Nanobody mutations at the surface of a FabA/FabZ dehydratase

The target is beta-hydroxyacyl-(acyl-carrier-protein) dehydratase FabA/FabZ from Desulfovibrionaceae.

Target sequence: MDLRNHIENSATTLESRDGAYTRSFCFKPDFPGFDGHFPDNPILPGVVQVLLGELSSLIGLSAEYPNKKFTLESVTRCKFLRPVKPDETLCLKFTIKAKELKYITICSLTVNGETAASYQLIFSPKADL

Starting nanobody, numbered sequentially along the chain: EVQLVESGGGLVQPGGSLRLSCAASGFTSSTVSVIGWVRRAPGKGEELVARLYTDSGDTYYADSVKGRFTISADISKNTAYLQMNSLRVEDTAVYYCARLVVDLRRYEVSWIWGQGTLVTVSS

All the structures and binding effects we discuss are predicted by computer, and none has been measured.

1. We begin by mutating the binder's tyrosine 53 to asparagine, leucine 100 to glycine and serine 110 to glycine. Tyr53, in CDR2, lies against target Leu14, Glu15, Ser16 and Tyr21. In CDR3, Leu100 meets target Ser62 and Ala63, while Ser110 grazes Lys69. By the model, this variant is less likely to bind, so the starting sequence remains our working design. The variant has no reliable placement on the target. Removing so much side-chain bulk probably costs packing, but we cannot single out one mutation.

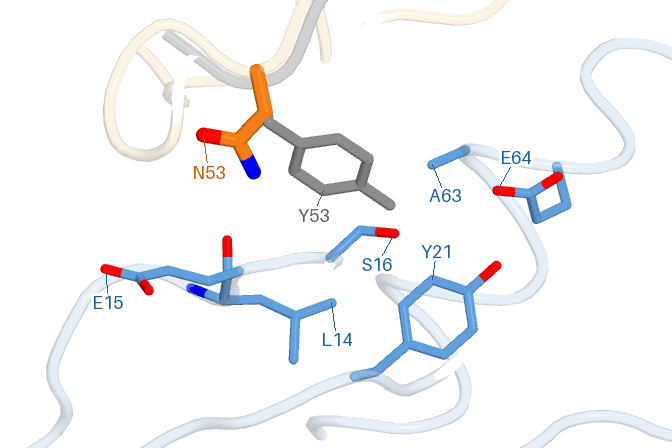
Tyrosine 53 to asparagine, overlaid on the earlier pose, with the old side chain gray, the new one orange and target residues including Leu14, Tyr21 and Glu64 blue. These views use one predicted model apiece and draw its polar contacts as dashes; the text follows the consensus of the predictions, so the two can differ.

2. Within CDR3, we change leucine 100 to phenylalanine, leucine 104 to asparagine and tyrosine 107 to tryptophan. Leu100 touches target Ser62 and Ala63, Leu104 touches Asn5 and Glu8, and Tyr107 touches Arg4 and Leu55. Binding becomes less likely in the model, and we keep none of these. The new contacts are uncertain. Larger rings may crowd the target's helices, or asparagine may poorly replace leucine's nonpolar surface.

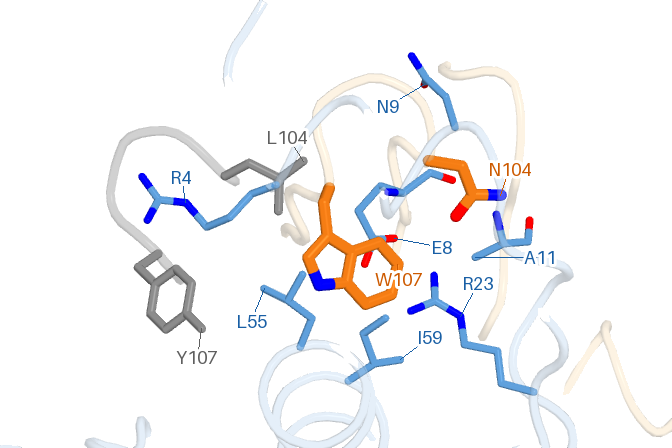
Tyrosine 107 to tryptophan and leucine 104 to asparagine, overlaid on the earlier pose near target Arg4, Glu8 and Leu55.

3. Next come valine 32 to leucine, arginine 51 to phenylalanine and serine 56 to leucine. Val32, in CDR1, rests on target Ile59. In CDR2, Arg51 forms a salt bridge with target Glu64, and Ser56 contacts Glu15. The model rates the variant less likely to bind, and we set it aside. Its position is unresolved. Phenylalanine cannot supply the salt bridge, which is a plausible cost, although either leucine could also contribute.

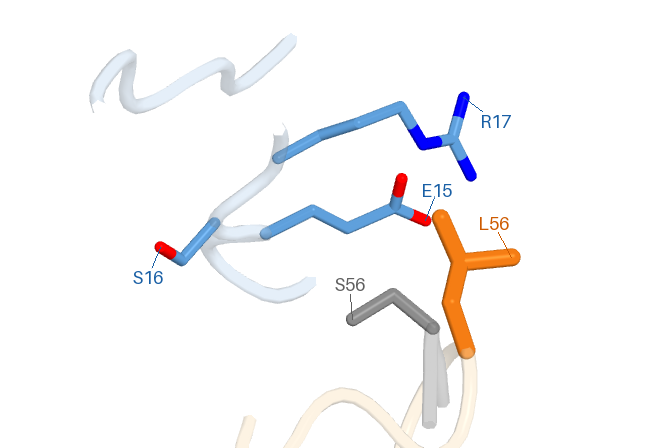
Serine 56 to leucine, overlaid on the earlier pose beside target Glu15, Ser16 and Arg17.

4. Now consider aspartate 55 to asparagine, at a CDR2 position that only brushes target Thr13 and Glu15. This variant is more likely to bind, by the model, and becomes the working design. Asn55 hydrogen-bonds to the backbone of target Leu14. Elsewhere, the backbone of binder Ser30 bonds to target Thr13 and Tyr107 reaches target Asp2, while Tyr53 leaves Leu14 and Glu15. Asparagine probably helps by offering a hydrogen-bond donor and removing a negative charge near Glu15.

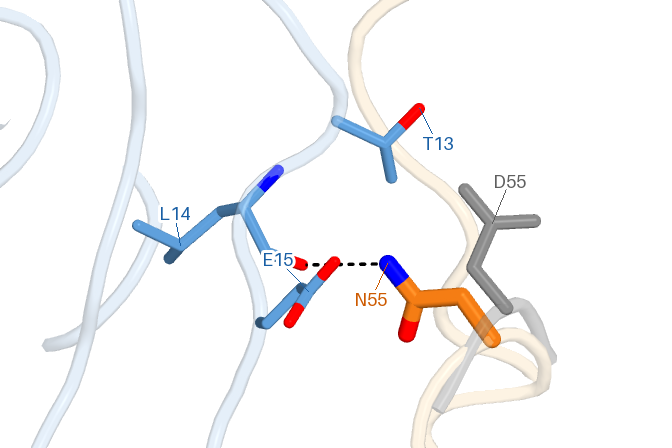
Aspartate 55 to asparagine, with target Thr13, Leu14 and Glu15.

5. We mutate tyrosine 53 to proline. In the working design, this tyrosine contacts target Ser16 and Ala63 and hydrogen-bonds to Glu64. The model makes binding far less likely, so we discard the proline. No dependable complex emerges. Proline lacks both the aromatic ring and the hydroxyl, and its constrained backbone may also distort CDR2.

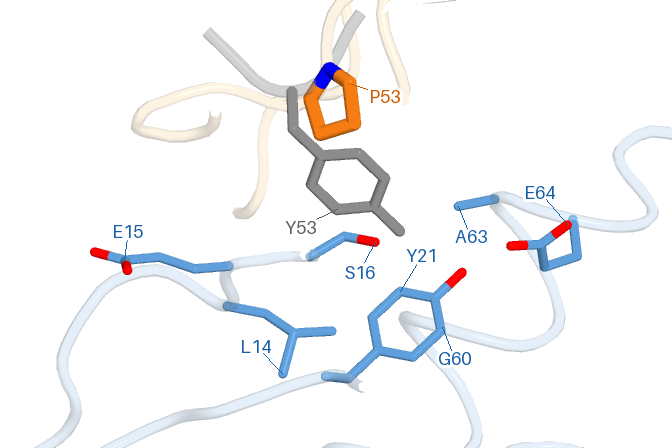
Tyrosine 53 to proline, with target residues including Ser16, Ala63 and Glu64.

6. Here we combine serine 56 to alanine, leucine 104 to proline and tyrosine 107 to phenylalanine. Ser56 currently hydrogen-bonds to the backbone of target Ser16, and Leu104 meets Asn5 and Glu8. Tyr107 bonds to target Asp2 and also touches Arg4 and Asn5. The combination is predicted to be more likely to bind, and all three mutations enter the working design. Ala56 contacts target Glu15, Pro104 adds Arg4, and Phe107 settles against Arg4, Leu51, Glu54, Leu55 and Leu58. Binder Ser33 takes over from Asn55 in bonding to target Leu14. A ring without a hydroxyl plausibly suits the leucine-rich patch, though this variant alone cannot assign credit.

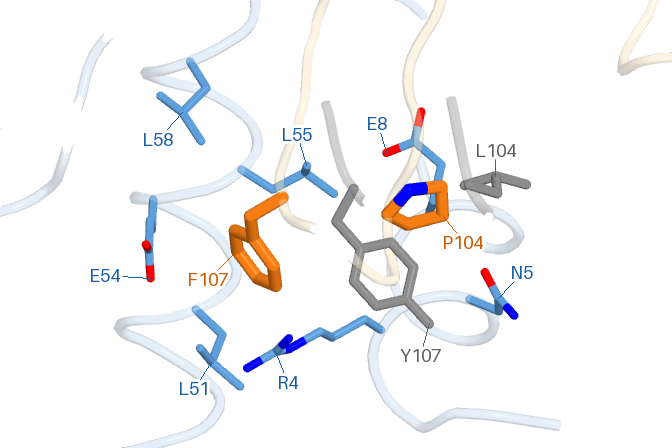
Tyrosine 107 to phenylalanine and leucine 104 to proline, near target Arg4, Glu8, Leu51, Leu55 and Leu58.

7. We change phenylalanine 107 to tyrosine on its own, restoring the hydroxyl to the ring that contacts target Arg4, Leu51, Glu54, Leu55 and Leu58. By the model, binding is less likely, and Phe107 stays. Tyrosine hydrogen-bonds to the backbone of target Leu55 but loses Leu51 and Glu54. Binder Pro104 also loses target Glu8, and the backbone of Arg105 loses its bond to target Arg4. This isolates a preference for phenylalanine, perhaps because the added hydrogen bond does not repay the disturbance to the loop.

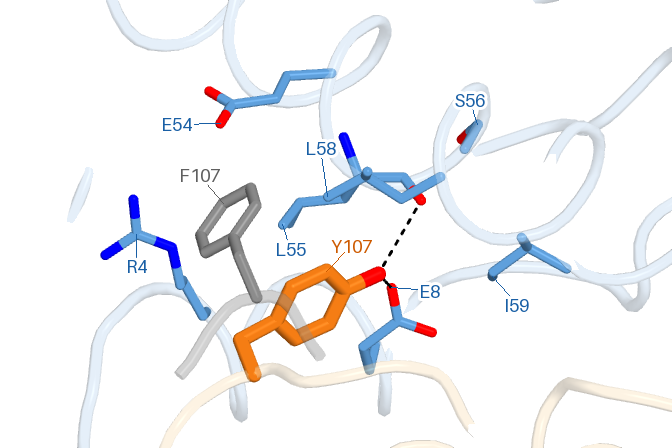
Phenylalanine 107 to tyrosine, near target Arg4, Glu54, Leu55 and Leu58.

8. Nearby in CDR3, we mutate arginine 105 to serine. The arginine touches target Asp2, and its backbone hydrogen-bonds to Arg4. The model finds the variant about as likely to bind, and the working design keeps arginine. Serine preserves the backbone bond and makes hydrogen bonds to target Asp2 and Asn5. These may simply balance whatever the longer, charged side chain provides.

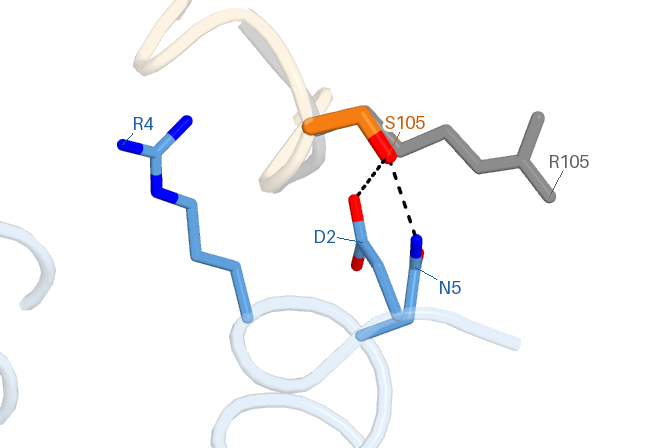
Arginine 105 to serine, with target Asp2, Arg4 and Asn5.

9. This variant takes asparagine 55 to aspartate, proline 104 to leucine and phenylalanine 107 to tyrosine. Asn55 now bonds to target Thr13 and touches Glu15, Pro104 meets Arg4, Asn5 and Glu8, and Phe107 occupies the leucine-rich patch. Together these reversions leave the nanobody less likely to bind in the model, and we drop them. Asp55 keeps its contacts but puts like charge beside target Glu15, while Leu104 has the same partners as proline. Tyr107 loses target Leu58, and the bond from binder Arg105 to Arg4 disappears again. Repulsion and the restored hydroxyl are likely causes, consistent with the single mutations.

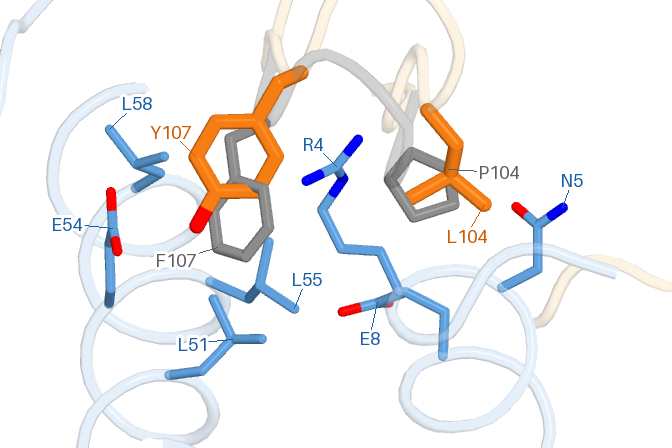
Phenylalanine 107 to tyrosine and proline 104 to leucine, near target Arg4, Asn5, Glu8, Leu55 and Leu58.

10. We pair tyrosine 53 to tryptophan with valine 109 to isoleucine. Tyr53 touches target Ser16 and Ala63 and bonds to Glu64. Val109, in CDR3, contacts target Leu58, Ile59 and Ser62, and its backbone bonds to Lys69. The model judges this variant more likely to bind, and we carry both mutations forward. Trp53 retains tyrosine's interactions and adds target Leu14, Glu15, Tyr21 and Gly60, while Ile109 gives up only Ser62. In CDR1, Ser33 releases target Leu14, and Thr31 gains hydrogen bonds to Glu8 and the Leu14 backbone. The larger ring probably fills the space between the target's strand and helix better, though its effect is not isolated.

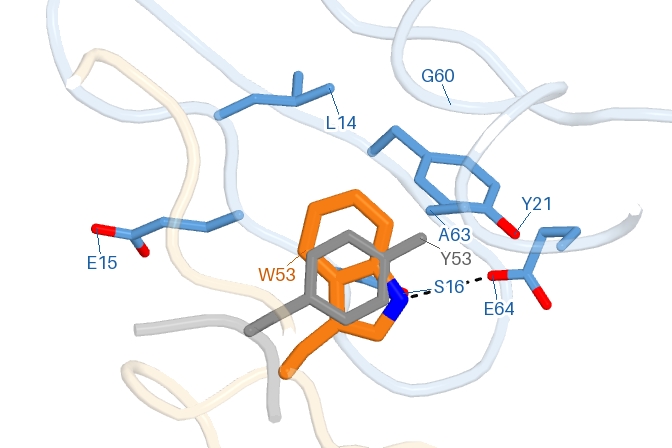
Tyrosine 53 to tryptophan, among target Leu14, Glu15, Ser16, Tyr21, Gly60, Ala63 and Glu64.

11. We now change serine 33 to histidine, tryptophan 53 to leucine and isoleucine 109 to methionine. Ser33 scarcely reaches target Thr13, Trp53 spans the site between Leu14 and Glu64, and Ile109 lies on Leu58 and Ile59. Binding is far less likely by the model, and the working design stands. We have no trustworthy pose to inspect. Leucine lacks tryptophan's broad face and hydrogen-bond donor, a plausible loss, but the bulkier histidine or flexible methionine may share responsibility.

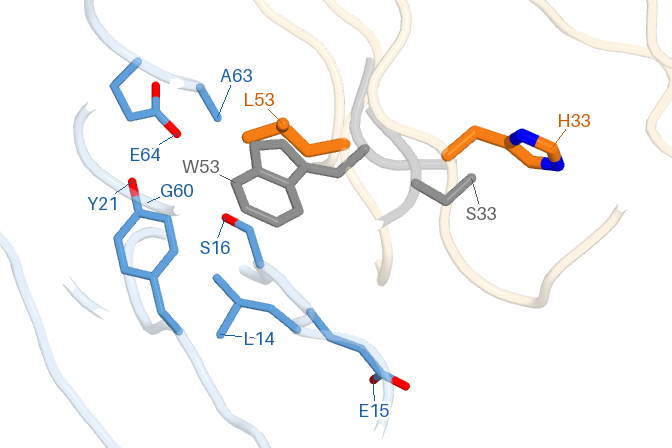
Tryptophan 53 to leucine and serine 33 to histidine, overlaid on the earlier pose near target Leu14, Tyr21 and Glu64.

12. Consider arginine 51 to leucine, arginine 106 to asparagine and isoleucine 109 to valine. Arg51 pairs with target Glu64, the backbone of Arg106 bonds to Asn5, and Ile109 contacts Leu58 and Ile59. The variant comes out far less likely to bind in the model and is not kept. Its contacts cannot be assigned. Valine at 109 is compatible with earlier poses, so suspicion falls more on the missing arginines, especially the one making the salt bridge.

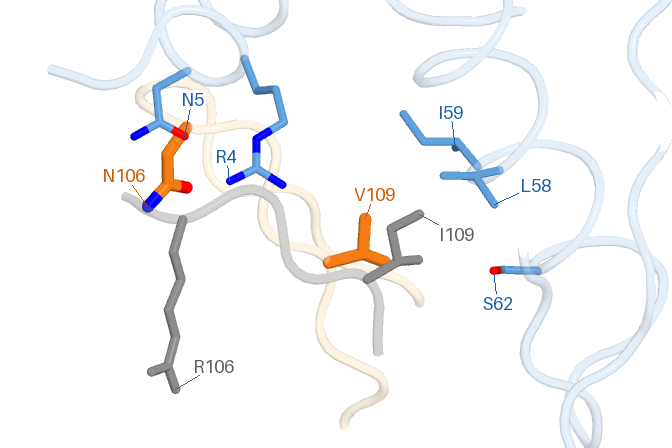
Isoleucine 109 to valine and arginine 106 to asparagine, overlaid on the earlier pose near target Asn5, Leu58 and Ile59.

13. In CDR1, we mutate threonine 31 to tyrosine. The threonine hydrogen-bonds to target Glu8 and Arg23, and its backbone bonds to Leu14 and Arg23. The model rates binding far less likely, so threonine remains. Tyr31 makes only glancing contact with target Thr13. Binder Trp53 also loses target Gly60, and Phe107 loses a backbone bond to Asn5. The ring seems too large for threonine's polar niche, and the disruption appears to spread to the other loops.

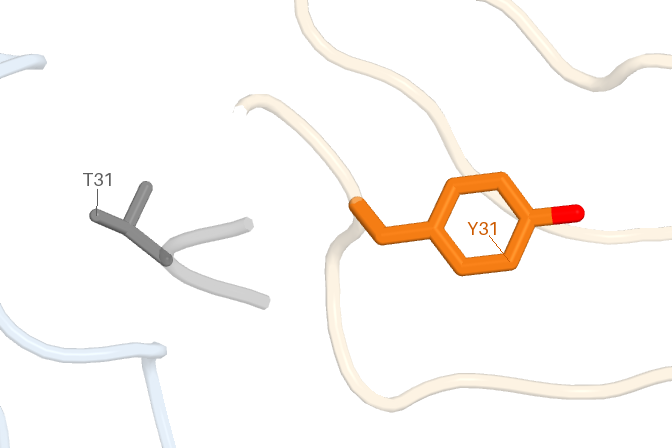
Threonine 31 to tyrosine, with the earlier binder overlaid on the new pose and no target residue near enough to draw.

14. In CDR2, we change arginine 51 to lysine and tryptophan 53 to glutamine. Both original residues engage target Glu64, and Trp53 also covers the surface around Tyr21. By the model, this pair makes the nanobody far less likely to bind, and we adopt neither. The binding geometry is undetermined. Lysine keeps the charge and glutamine can donate a hydrogen bond, which suggests that aromatic packing, arginine's reach and shape, or both are also needed.

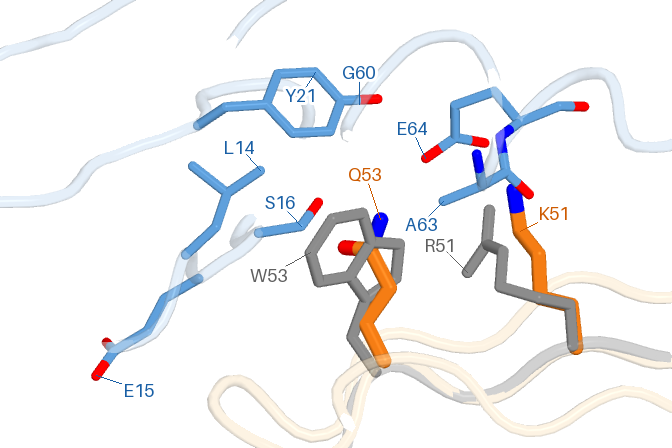
Tryptophan 53 to glutamine and arginine 51 to lysine, overlaid on the earlier pose near target Ser16, Tyr21 and Glu64.

15. We mutate tryptophan 111 to leucine. This CDR3 tryptophan hydrogen-bonds to the backbone of target Ser62 and leans on Ala63 and Pro66. The resulting nanobody is predicted to be far less likely to bind, and we retain tryptophan. Leu111 touches only Pro66. Hydrophobic character alone seems insufficient here, since leucine neither donates the hydrogen bond nor reaches Ala63.

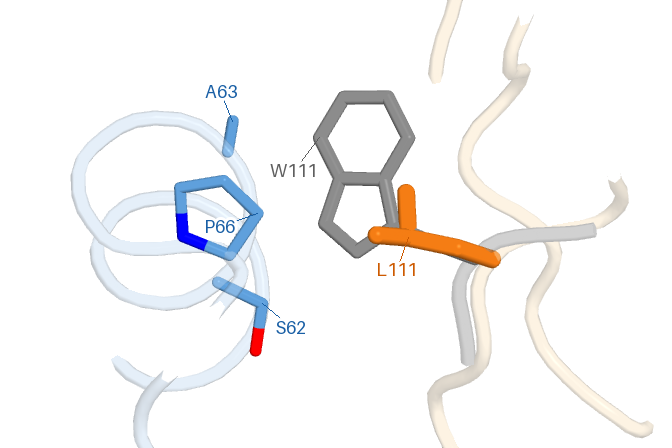
Tryptophan 111 to leucine, with target Ser62, Ala63 and Pro66.

The best design overall is variant 10, which the model finds far more likely to bind than the start, with a confidently predicted interface. It carries tyrosine 53 to tryptophan, aspartate 55 to asparagine, serine 56 to alanine, leucine 104 to proline, tyrosine 107 to phenylalanine and valine 109 to isoleucine.

Final sequence: EVQLVESGGGLVQPGGSLRLSCAASGFTSSTVSVIGWVRRAPGKGEELVARLWTNAGDTYYADSVKGRFTISADISKNTAYLQMNSLRVEDTAVYYCARLVVDPRRFEISWIWGQGTLVTVSS

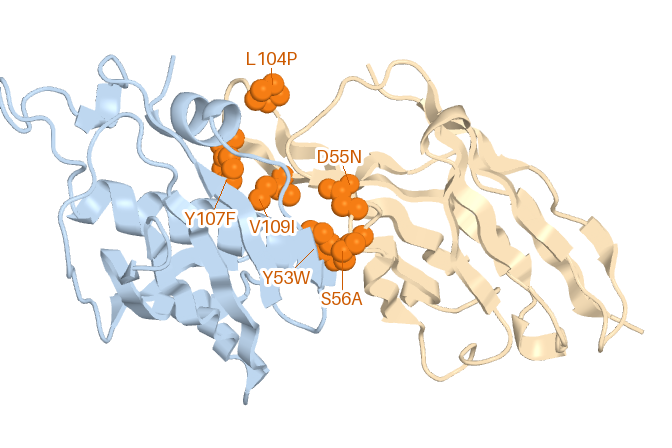
The whole final complex, with the target pale blue, the binder pale orange and side chains that differ from the start shown as orange spheres.

So what does this target want from a binder? The predictions favor aromatic anchors: tryptophan at 53 between the target's strand and helix, tryptophan at 111 beside target Ser62 and Pro66, and phenylalanine at 107, which in the final complex meets target Arg4, Glu8, Leu55 and Ile59. Aliphatic side chains at binder positions 32, 100, 102 and 109 cover the helix from Leu58 to Ala63, although none is tested alone.

Around that core, the predictions favor a small hydrogen-bonding threonine at 31, neutral asparagine at 55 and, on evidence from combined mutations, arginine at 51 facing target Glu64. Position 105 accepts arginine or serine, and the separate value of Ala56, Pro104 and Ile109 is unknown. The model argues against negative charge beside target Glu15, a hydroxyl on the ring at 107, a bulky ring at 31, and giving up the aromatic side chain at 53 or 111.